Side-chain preferences of a minibinder against a Fur family regulator

A tyrosine, set in a helix among both hydrophobic and charged neighbours, is the landmark of the site considered here. The target is a bacterial Fur family transcriptional regulator, and its partner is a helical minibinder of 94 residues. All structures and outcomes are in silico predictions, reflecting a model's assessment of the interface rather than measurement.

Target sequence: MSAHDHAVCLNTALSRADALCERRGVRFTPIRRKVLELIWANHESIKAYDLLEALKDFDASAKPATVYRALDFLIEQGLVHRVETLNTFIGCQQPDIRHDLLFLICLECHTVEERSTPHLSQAVASELAAAQFNAKAQTFEILGRCHACEISASD

Starting binder sequence: GAYELFKEYFDSEEDLLLFARLAKRYMRSDDDDAIRELIRELKREGLRMMEWMLASYYERFGGEGYSPEEFLRRFIRYLFGDKADEMLEVVRRQ

Predicted structure:
Amino acid sequence: MSAHDHAVCLNTALSRADALCERRGVRFTPIRRKVLELIWANHESIKAYDLLEALKDFDASAKPATVYRALDFLIEQGLVHRVETLNTFIGCQQPDIRHDLLFLICLECHTVEERSTPHLSQAVASELAAAQFNAKAQTFEILGRCHACEISASD
Amino acid sequence: GAYELFKEYFDSEEDLLLFARLAKRYMRSDDDDAIRELIRELKREGLRMMEWMLASYYERFGGEGYSPEEFLRRFIRYLFGDKADEMLEVVRRQ
């Protein structure tokens, strides 16, 4: 997604999640839906602590485990990705297409850019097959400085 | 037992008791890195949700200068809420 209206992106993301969960026969509970909504309402990645604080406005009895169990479900469904370097969470732009994703992380402003990398995905798959290694999880995070921060530092 | 109270947090009673043993061990530590080492050990043992929760909590509150015991008591109260006393009792018994 290049440029988008926040309200349109949120509604699209929730509608896709509803359809995906229905197709897969998994329960998209009100708490799970609200957590995804809160993640998409912040275009930047969000920390679990801030997510819990926001969730308490919806459900005052919400506990940290409520948030983390919802996140675990959302990650399993491909609807959310954990940015391990920042220990933050972001909504997945293409949950229907389970590609290995590359995340470009700016160390200055903490912006995260999601990119699909089919050539990298193919290369990794080939290496895993050659090693006869059954990967359970993988993440490609590249740390650096985004263009905007690079320009600001030059000036 | 105690597991019935905490089964939404742990996949098994073994995982509950492992968390409790580790929590007790690191509460007694005077190592400046105790909490970070506990996070690494939780990850190594596959206690993923506890590792995520503790890592997130540590990132926000780890710089406040609490002893490992004080820090972990605060974490348990944060995580388990009104069930925190029950969890602390499970920890004490390990």
């Amino acid at each position: 997604m290049s440029a988008h209206d926040h309200a349109v992106c949120l509604n699209t993301a929730l509608s896709r999640a509803d359809a995906l969960c229905e197709r897969r026969g998994v329960r998209f509970t009100p708490i799970r839906r609200k957590v995804l909504e809160l993640i998409w309402a912040n275009h930047e990645s969000i920390k679990a602590y801030d997510l819990l604080e926001a969730l308490k406005d919806f459900d005052a009895s919400a506990k940290p485990a409520t948030v983390y169990r919802a996140l675990d479900f959302l990650i399993e469904q491909g609807l959310v990705h954990r940015v391990e370097t920042l220990n933050t969470f972001i909504g997945c732009q293409q949950p229907d297409i389970r590609h290995d994703l590359l995340f470009l992380i700016c160390l200055e402003c903490h912006t995260v850019e999601e990119r699909s990398t089919p050539h990298l995905s193919q290369a990794v798959a080939s290496e895993l097959a050659a090693a006869q290694f059954n990967a359970k999880a993988q993440t490609f995070e590249i740390l650096g400085r985004c263009h905007a921060c690079e320009i600001s530092a030059s000036d | 037992g105690a597991y019935e109270l905490f089964k939404e947090y742990f996949d098994s009673e073994e995982d509950l008791l492992l968390f409790a043993r580790l929590a007790k061990r690191y509460m007694r530590s005077d190592d400046d890195d105790a909490i970070r080492e506990l996070i690494r050990e939780l990850k190594r043992e596959g206690l993923r949700m506890m590792e995520w929760m503790l890592a997130s909590y540590y990132e926000r509150f780890g710089g406040e200068g609490y002893s490992p015991e004080e820090f972990l008591r605060r974490f348990i109260r944060y995580l388990f809420g009104d069930k925190a006393d029950e969890m602390l009792e499970v920890v004490r018994r390990q």

That tyrosine is target Tyr68, which the starting binder meets with Met49, Trp52, Met53 and Ser56 of helix 4. Binder helix 5 lies against target Tyr49, Leu52 and Pro64, while helix 1 reaches target Ala65 and Arg69. Each step makes one mutation in the best design so far and is judged against it. A mutation is carried forward only if it ranks better.

Step 1. E8Q removes the charge from binder Glu8 in helix 1, whose backbone forms a hydrogen bond with target Arg69. The ranking is essentially unchanged. Gln8 only grazes target Ala65 and Arg69, and binder Met53 loses contact with Ala65, which suggests that neither that contact nor the hydrogen bond contributes much here.

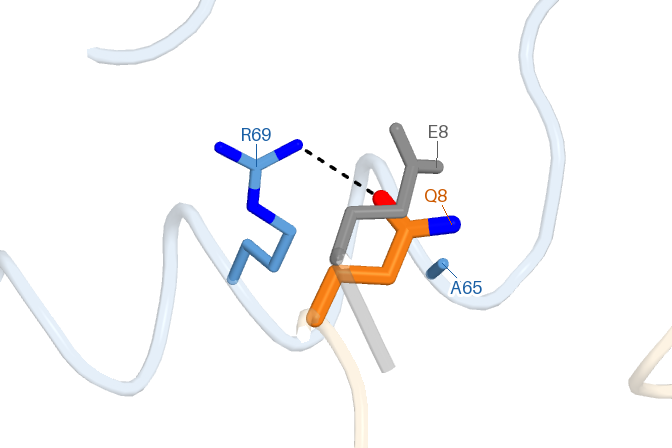
E8Q is shown with the old side chain in gray, the new one in orange, and target Ala65 and Arg69 in blue. In every panel, a dashed line is a polar contact in that particular model; the discussion ignores those that don't recur across predictions.

Step 2. In helix 5, L79V shortens binder Leu79, which rests against target Pro64. The modelled interface neither improves nor deteriorates appreciably. Valine hardly reaches the proline, and binder Met53 again parts from target Ala65. Leucine's contact seems too modest for its weakening to matter.

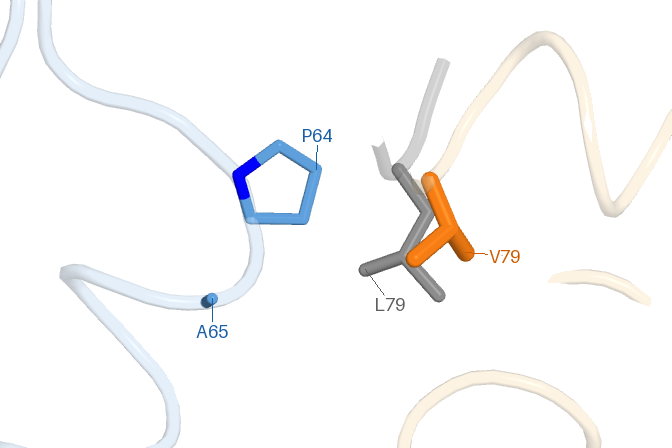
L79V is shown with target Pro64 and Ala65.

Step 3. Binder Arg48 in helix 4 forms a salt bridge with target Asp72, and R48V replaces it with a short, nonpolar residue. The variant ranks about the same. Val48 makes no lasting contact with the target, and binder Met53 leaves target Ala65. Exposed ion pairs often yield little because water competes for both charges, which may be the case here.

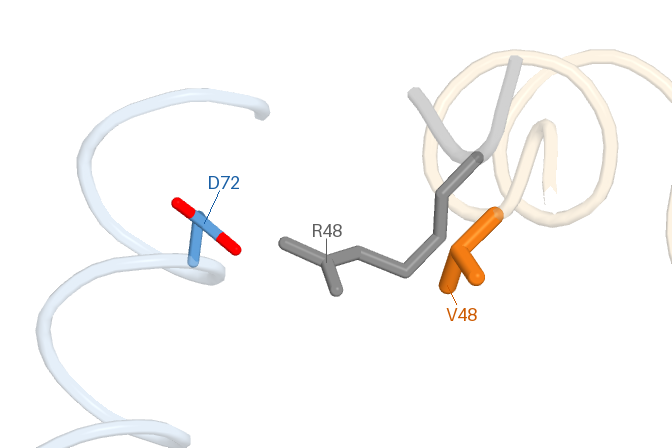
R48V is shown with target Asp72.

Step 4. R60I substitutes isoleucine for binder Arg60, a helix 4 residue lying against target Tyr49. Predicted binding holds steady. Isoleucine keeps the contact with the tyrosine, although binder Met53 loses its contact with target Ala65. The tyrosine apparently does not need a positive charge at this position.

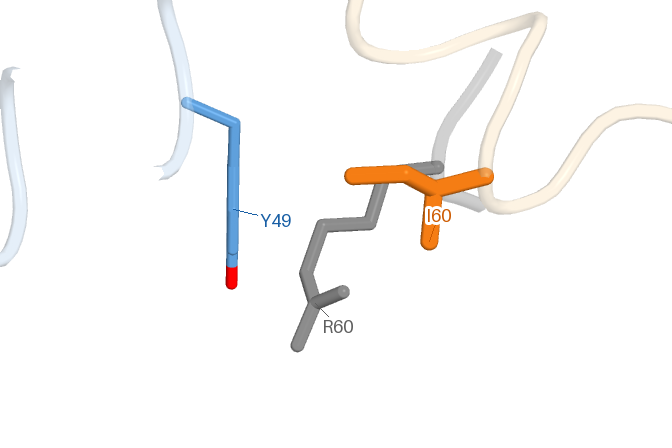
R60I appears beside target Tyr49.

Step 5. Y78F removes the hydroxyl from binder Tyr78 in helix 5, which touches target Tyr49, Leu52 and Pro64. The modelled interface improves, and the mutation is carried forward. Phe78 retains the same partners, while binder Ser56 gains a hydrogen bond to the backbone of target Tyr49. A plain aromatic ring probably suits this largely nonpolar patch, where a hydroxyl would be costly to withdraw from water, and the new bond may also help.

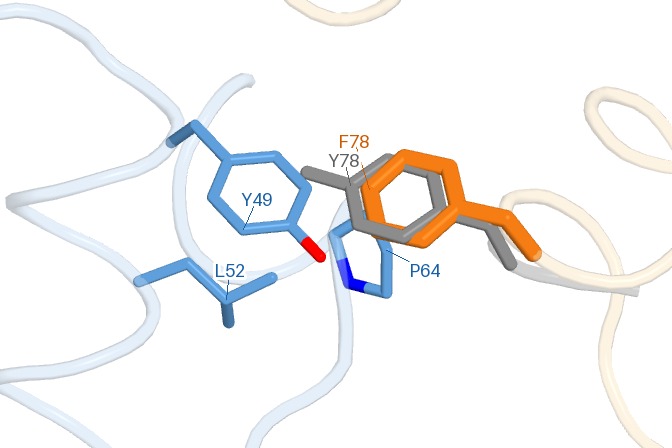
Y78F is shown with target Tyr49, Leu52 and Pro64.

Step 6. In the best design so far, binder Met53 of helix 4 contacts target Pro64. M53Q exchanges its thioether for an amide of similar length. This variant ranks far worse. The binder can no longer be placed reliably on the target, so no new contacts can be described. A likely cause is that the amide is poorly accommodated on a hydrophobic surface.

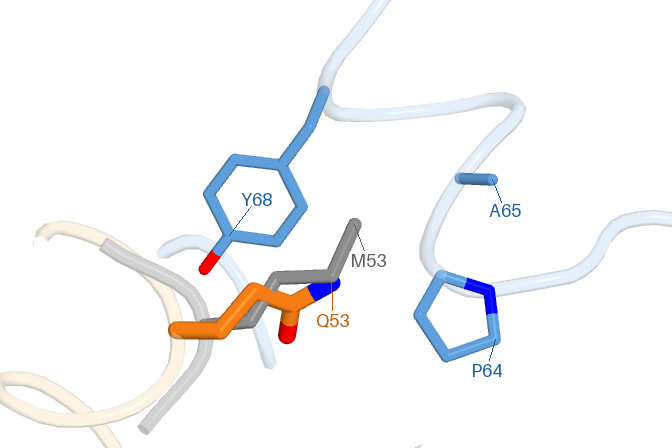
M53Q is shown with target Pro64, Ala65 and Tyr68.

Step 7. L79M replaces binder Leu79, still resting on target Pro64, with a longer, unbranched side chain. The mutation is predicted to stabilize the complex greatly and joins Y78F in the best design so far. Met79 stays on the proline, binder Glu8 gains a salt bridge with target Arg69, and binder Met53 now reaches target Ala48. Since the new contacts arise elsewhere, methionine's flexibility may let the whole binder settle more closely.

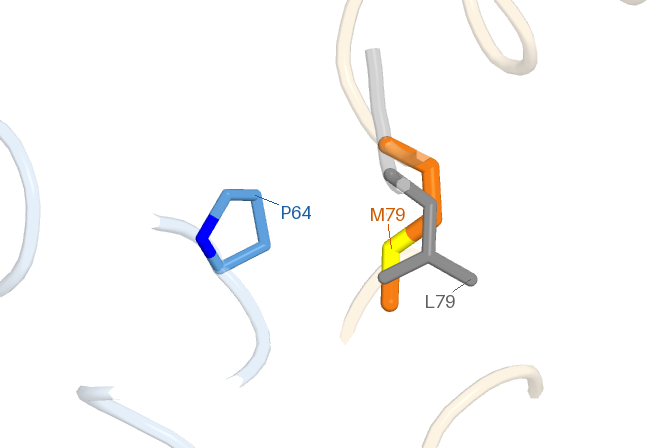
L79M appears beside target Pro64.

Step 8. Binder Ser56 in helix 4 touches target Ala48 and forms hydrogen bonds to the backbone of both Ala48 and Tyr49. S56A deletes its hydroxyl. The ranking scarcely moves. Alanine loses those bonds and merely brushes target Ala48, Tyr49 and Asn87. The bonds may do little more than repay the cost of shedding water, or alanine's preference for helices may offset their loss.

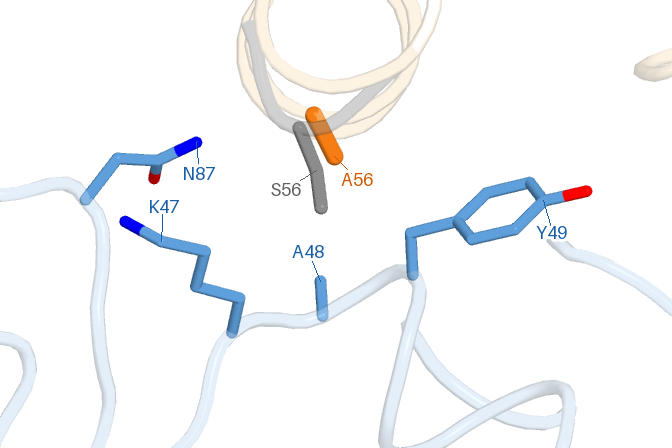
S56A is shown with target Lys47, Ala48, Tyr49 and Asn87.

Step 9. Y9F takes the hydroxyl from binder Tyr9 in helix 1, which sits against target Ala65. No clear change in binding is predicted. Phe9 makes only glancing contact with the alanine, so the hydroxyl appears dispensable at this edge of the interface.

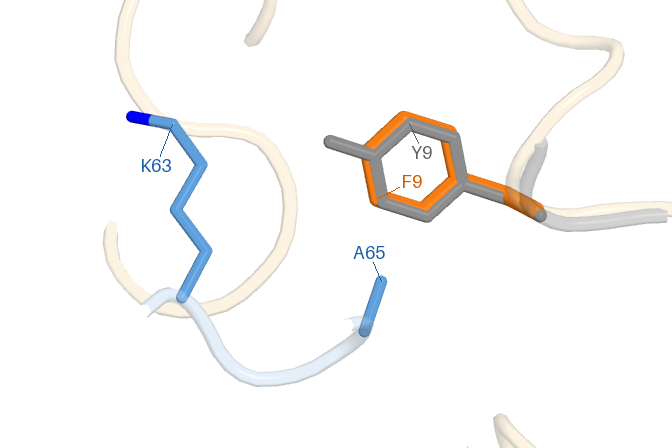
Y9F is shown with target Lys63 and Ala65.

Step 10. M79W puts an indole ring in place of binder Met79, the neighbour of target Pro64. The modelled interface deteriorates sharply, and methionine stays. Trp79 still contacts the proline, but binder Met53 shifts from target Ala48 and Pro64 to Tyr68, while binder Arg48 loses its contact with that tyrosine. The rigid, bulky ring probably disturbs the close seating that methionine allows.

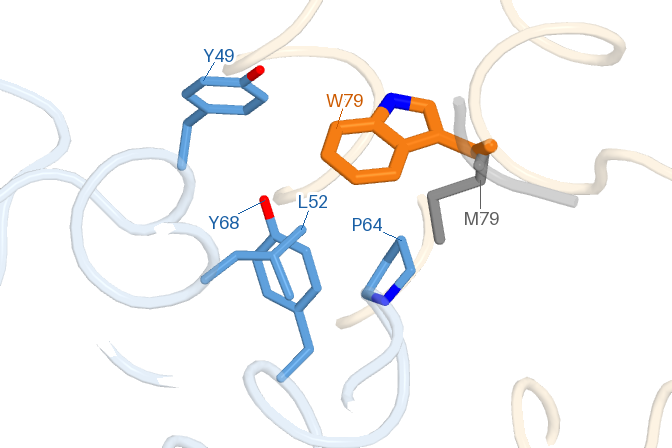
M79W is shown with target Tyr49, Leu52, Pro64 and Tyr68.

Step 11. Binder Met53 lies against target Ala48 and Pro64, and M53F makes it aromatic. The mutation is predicted to boost binding and is kept alongside Y78F and L79M. Phe53 retains both partners and extends to target Tyr49, Leu52 and Val67. Binder Trp52 also gains contact with target Leu71, although binder Lys83 comes near the like charge of target Lys63. The ring seems to fill a hydrophobic hollow well enough to outweigh any repulsion.

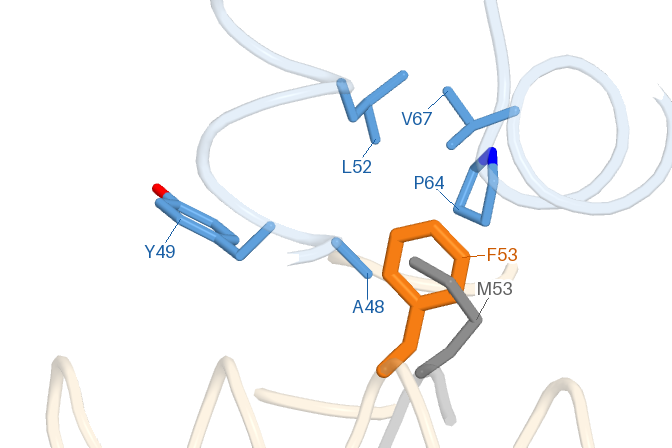
M53F is shown with target Ala48, Tyr49, Leu52, Pro64 and Val67.

Step 12. F53A leaves a methyl group in place of binder Phe53, which contacts target Ala48, Tyr49, Leu52, Pro64 and Val67. The change is predicted to destabilize the complex severely. Ala53 touches only target Tyr68. Binder Glu8 loses a salt bridge with target Lys63, binder Arg48 leaves Tyr68, and binder Met49 moves from target Ala65 to Arg69. Binder Trp52 and Met79 gain contacts with target Asp72 and Ala65, respectively, but these apparently cannot compensate for the vacated hollow.

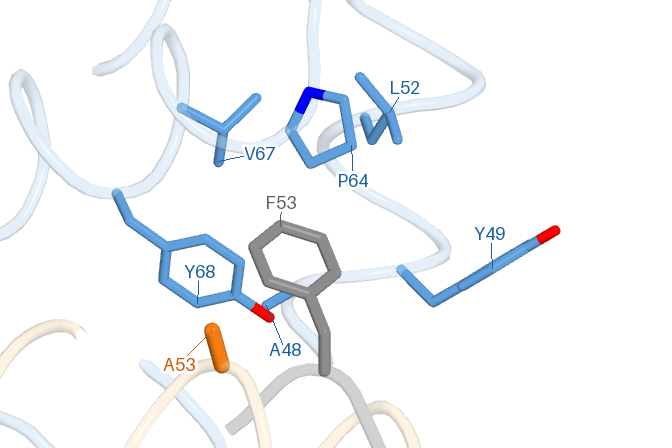
F53A is shown with target Ala48, Tyr49, Leu52, Pro64, Val67 and Tyr68.

Step 13. M49F introduces a ring at binder Met49, a helix 4 residue touching target Ala65 and Tyr68. The variant ranks level with the best design so far. Phe49 keeps those partners and adds target Pro64, while binder Arg48 loses contact with Tyr68. The gain and the loss may roughly cancel.

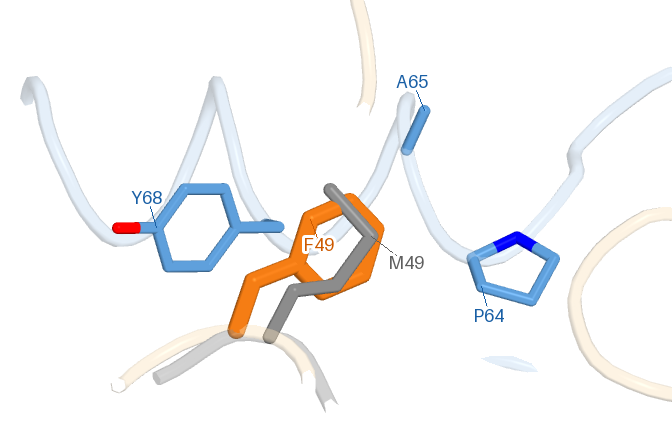
M49F is shown with target Pro64, Ala65 and Tyr68.

Step 14. Binder Glu59 in helix 4 lies along target Lys47 and forms a salt bridge with it. E59W trades the carboxylate for a large aromatic group. The predicted stability of the complex is much the same. Trp59 rests against the lysine without the ion pair, so either the ring offers a comparable interaction or the position contributes little.

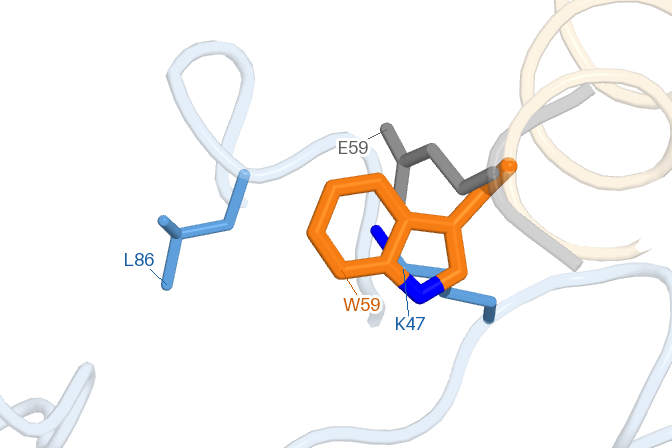
E59W is shown with target Lys47 and Leu86.

Step 15. E37Q neutralizes binder Glu37 in helix 3, which has no persistent contact with the target. The modelled interface is effectively unaltered. Gln37 likewise finds no partner, consistent with a conservative change away from the binding surface.

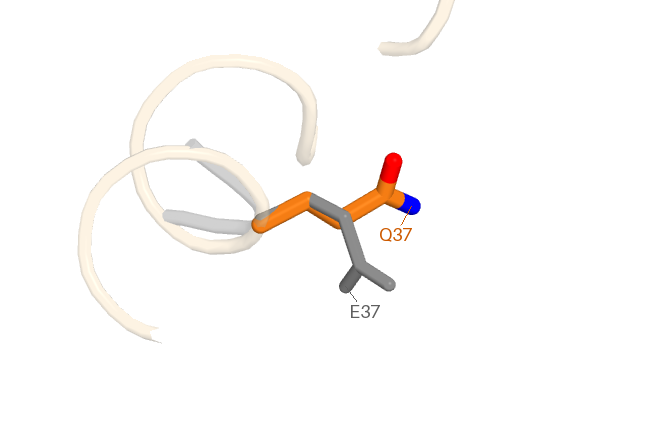
E37Q is shown with no target residue close enough to be drawn.

Step 16. F61T places a small polar residue at binder Phe61 in helix 4, whose ring meets target Tyr49. The design ranks much as before. Thr61 has no sustained contact with the target. Other binder residues, including Phe53 and Phe78, also cover the tyrosine and may make this ring redundant.

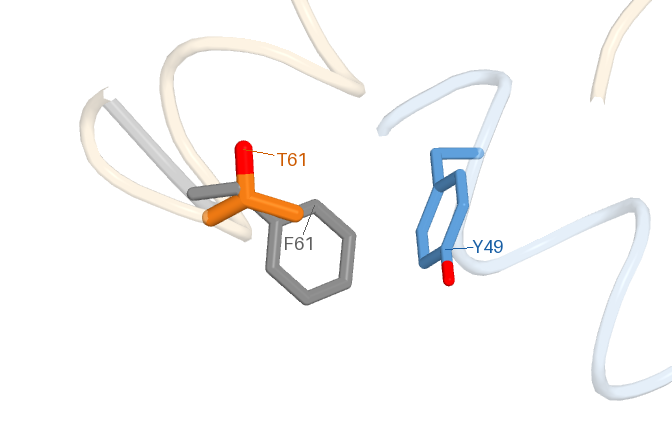
F61T appears with target Tyr49.

Step 17. Binder Glu51 in helix 4 forms a salt bridge with target Arg82, and E51D shortens it while preserving the charge. Predicted binding stays about level. Asp51 hardly reaches the arginine, and binder Lys43 now lies near that same positive charge. The contacts do not explain why these changes cost so little, though screening by water could soften both.

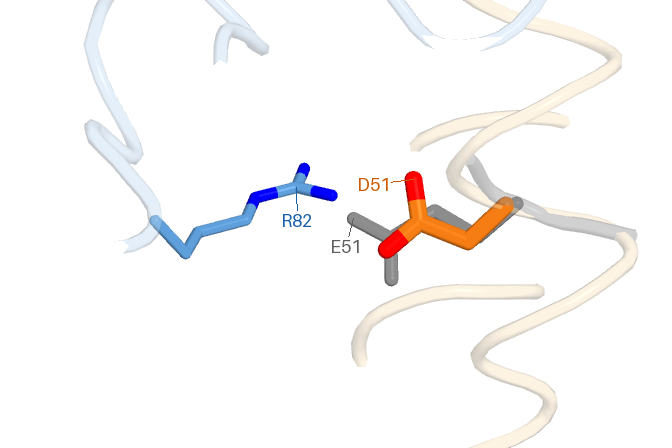
E51D is shown with target Arg82.

Step 18. F53S puts serine in place of binder Phe53, which sits among target Ala48, Tyr49, Leu52, Pro64 and Val67. The mutation is predicted to diminish binding greatly. Ser53 contacts only target Tyr68, and binder Met49 gains contact with target Arg69. The binder also loses the Glu8 salt bridge to target Lys63, the Arg48 contact with target Tyr68, and the Ser56 hydrogen bond to the backbone of target Tyr49. The resemblance to alanine suggests that missing hydrophobic volume is the main problem.

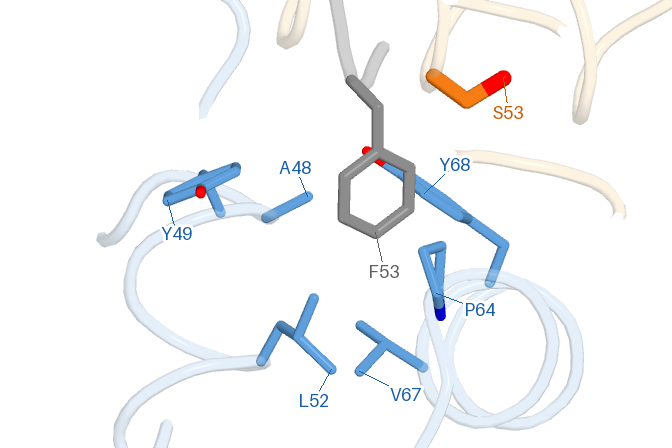
F53S is shown with target Ala48, Tyr49, Leu52, Pro64, Val67 and Tyr68.

The best design overall is that of step 11, which combines M53F, Y78F and L79M. It ranks far better than the starting design, and its interface is predicted with confidence.

Final binder sequence: GAYELFKEYFDSEEDLLLFARLAKRYMRSDDDDAIRELIRELKREGLRMMEWFLASYYERFGGEGYSPEEFLRRFIRFMFGDKADEMLEVVRRQ

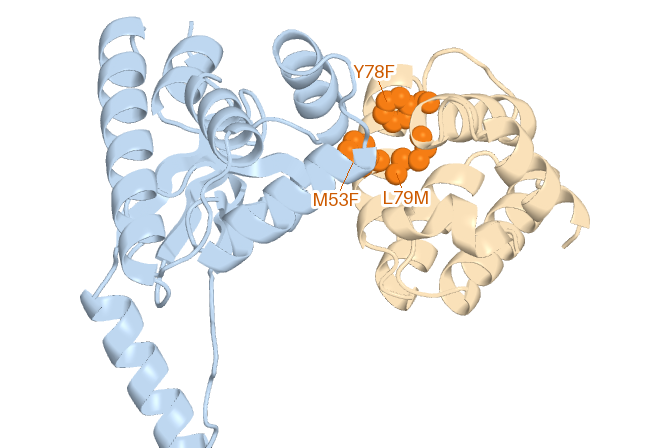
The final complex is shown with the target in pale blue, the binder in pale orange, and the side chains changed by M53F, Y78F and L79M as orange spheres.

The predictions favor a binder that fits closely over the hydrophobic surface formed by target Ala48, Tyr49, Leu52, Pro64 and Val67. Binder position 53 calls for a large nonpolar side chain, with phenylalanine preferred to methionine. Position 78 does better with phenylalanine than with tyrosine, and position 79 does best with flexible methionine, ahead of branched leucine or valine. Binder Trp52 covers the adjoining patch of target Tyr68, Leu71, Ile75, Arg82 and Phe89, although its importance is inferred from contacts alone because no step mutates it.

The surrounding positions look more tolerant. The single mutations at binder positions 8, 9, 37, 48, 49, 51, 56, 59, 60 and 61 leave the ranking about the same, even where a salt bridge or hydrogen bond disappears, though they are not tested in combination. What the predictions argue against is a small or polar residue at position 53, a hydroxyl on the ring at position 78, and a side chain as bulky and rigid as tryptophan at position 79.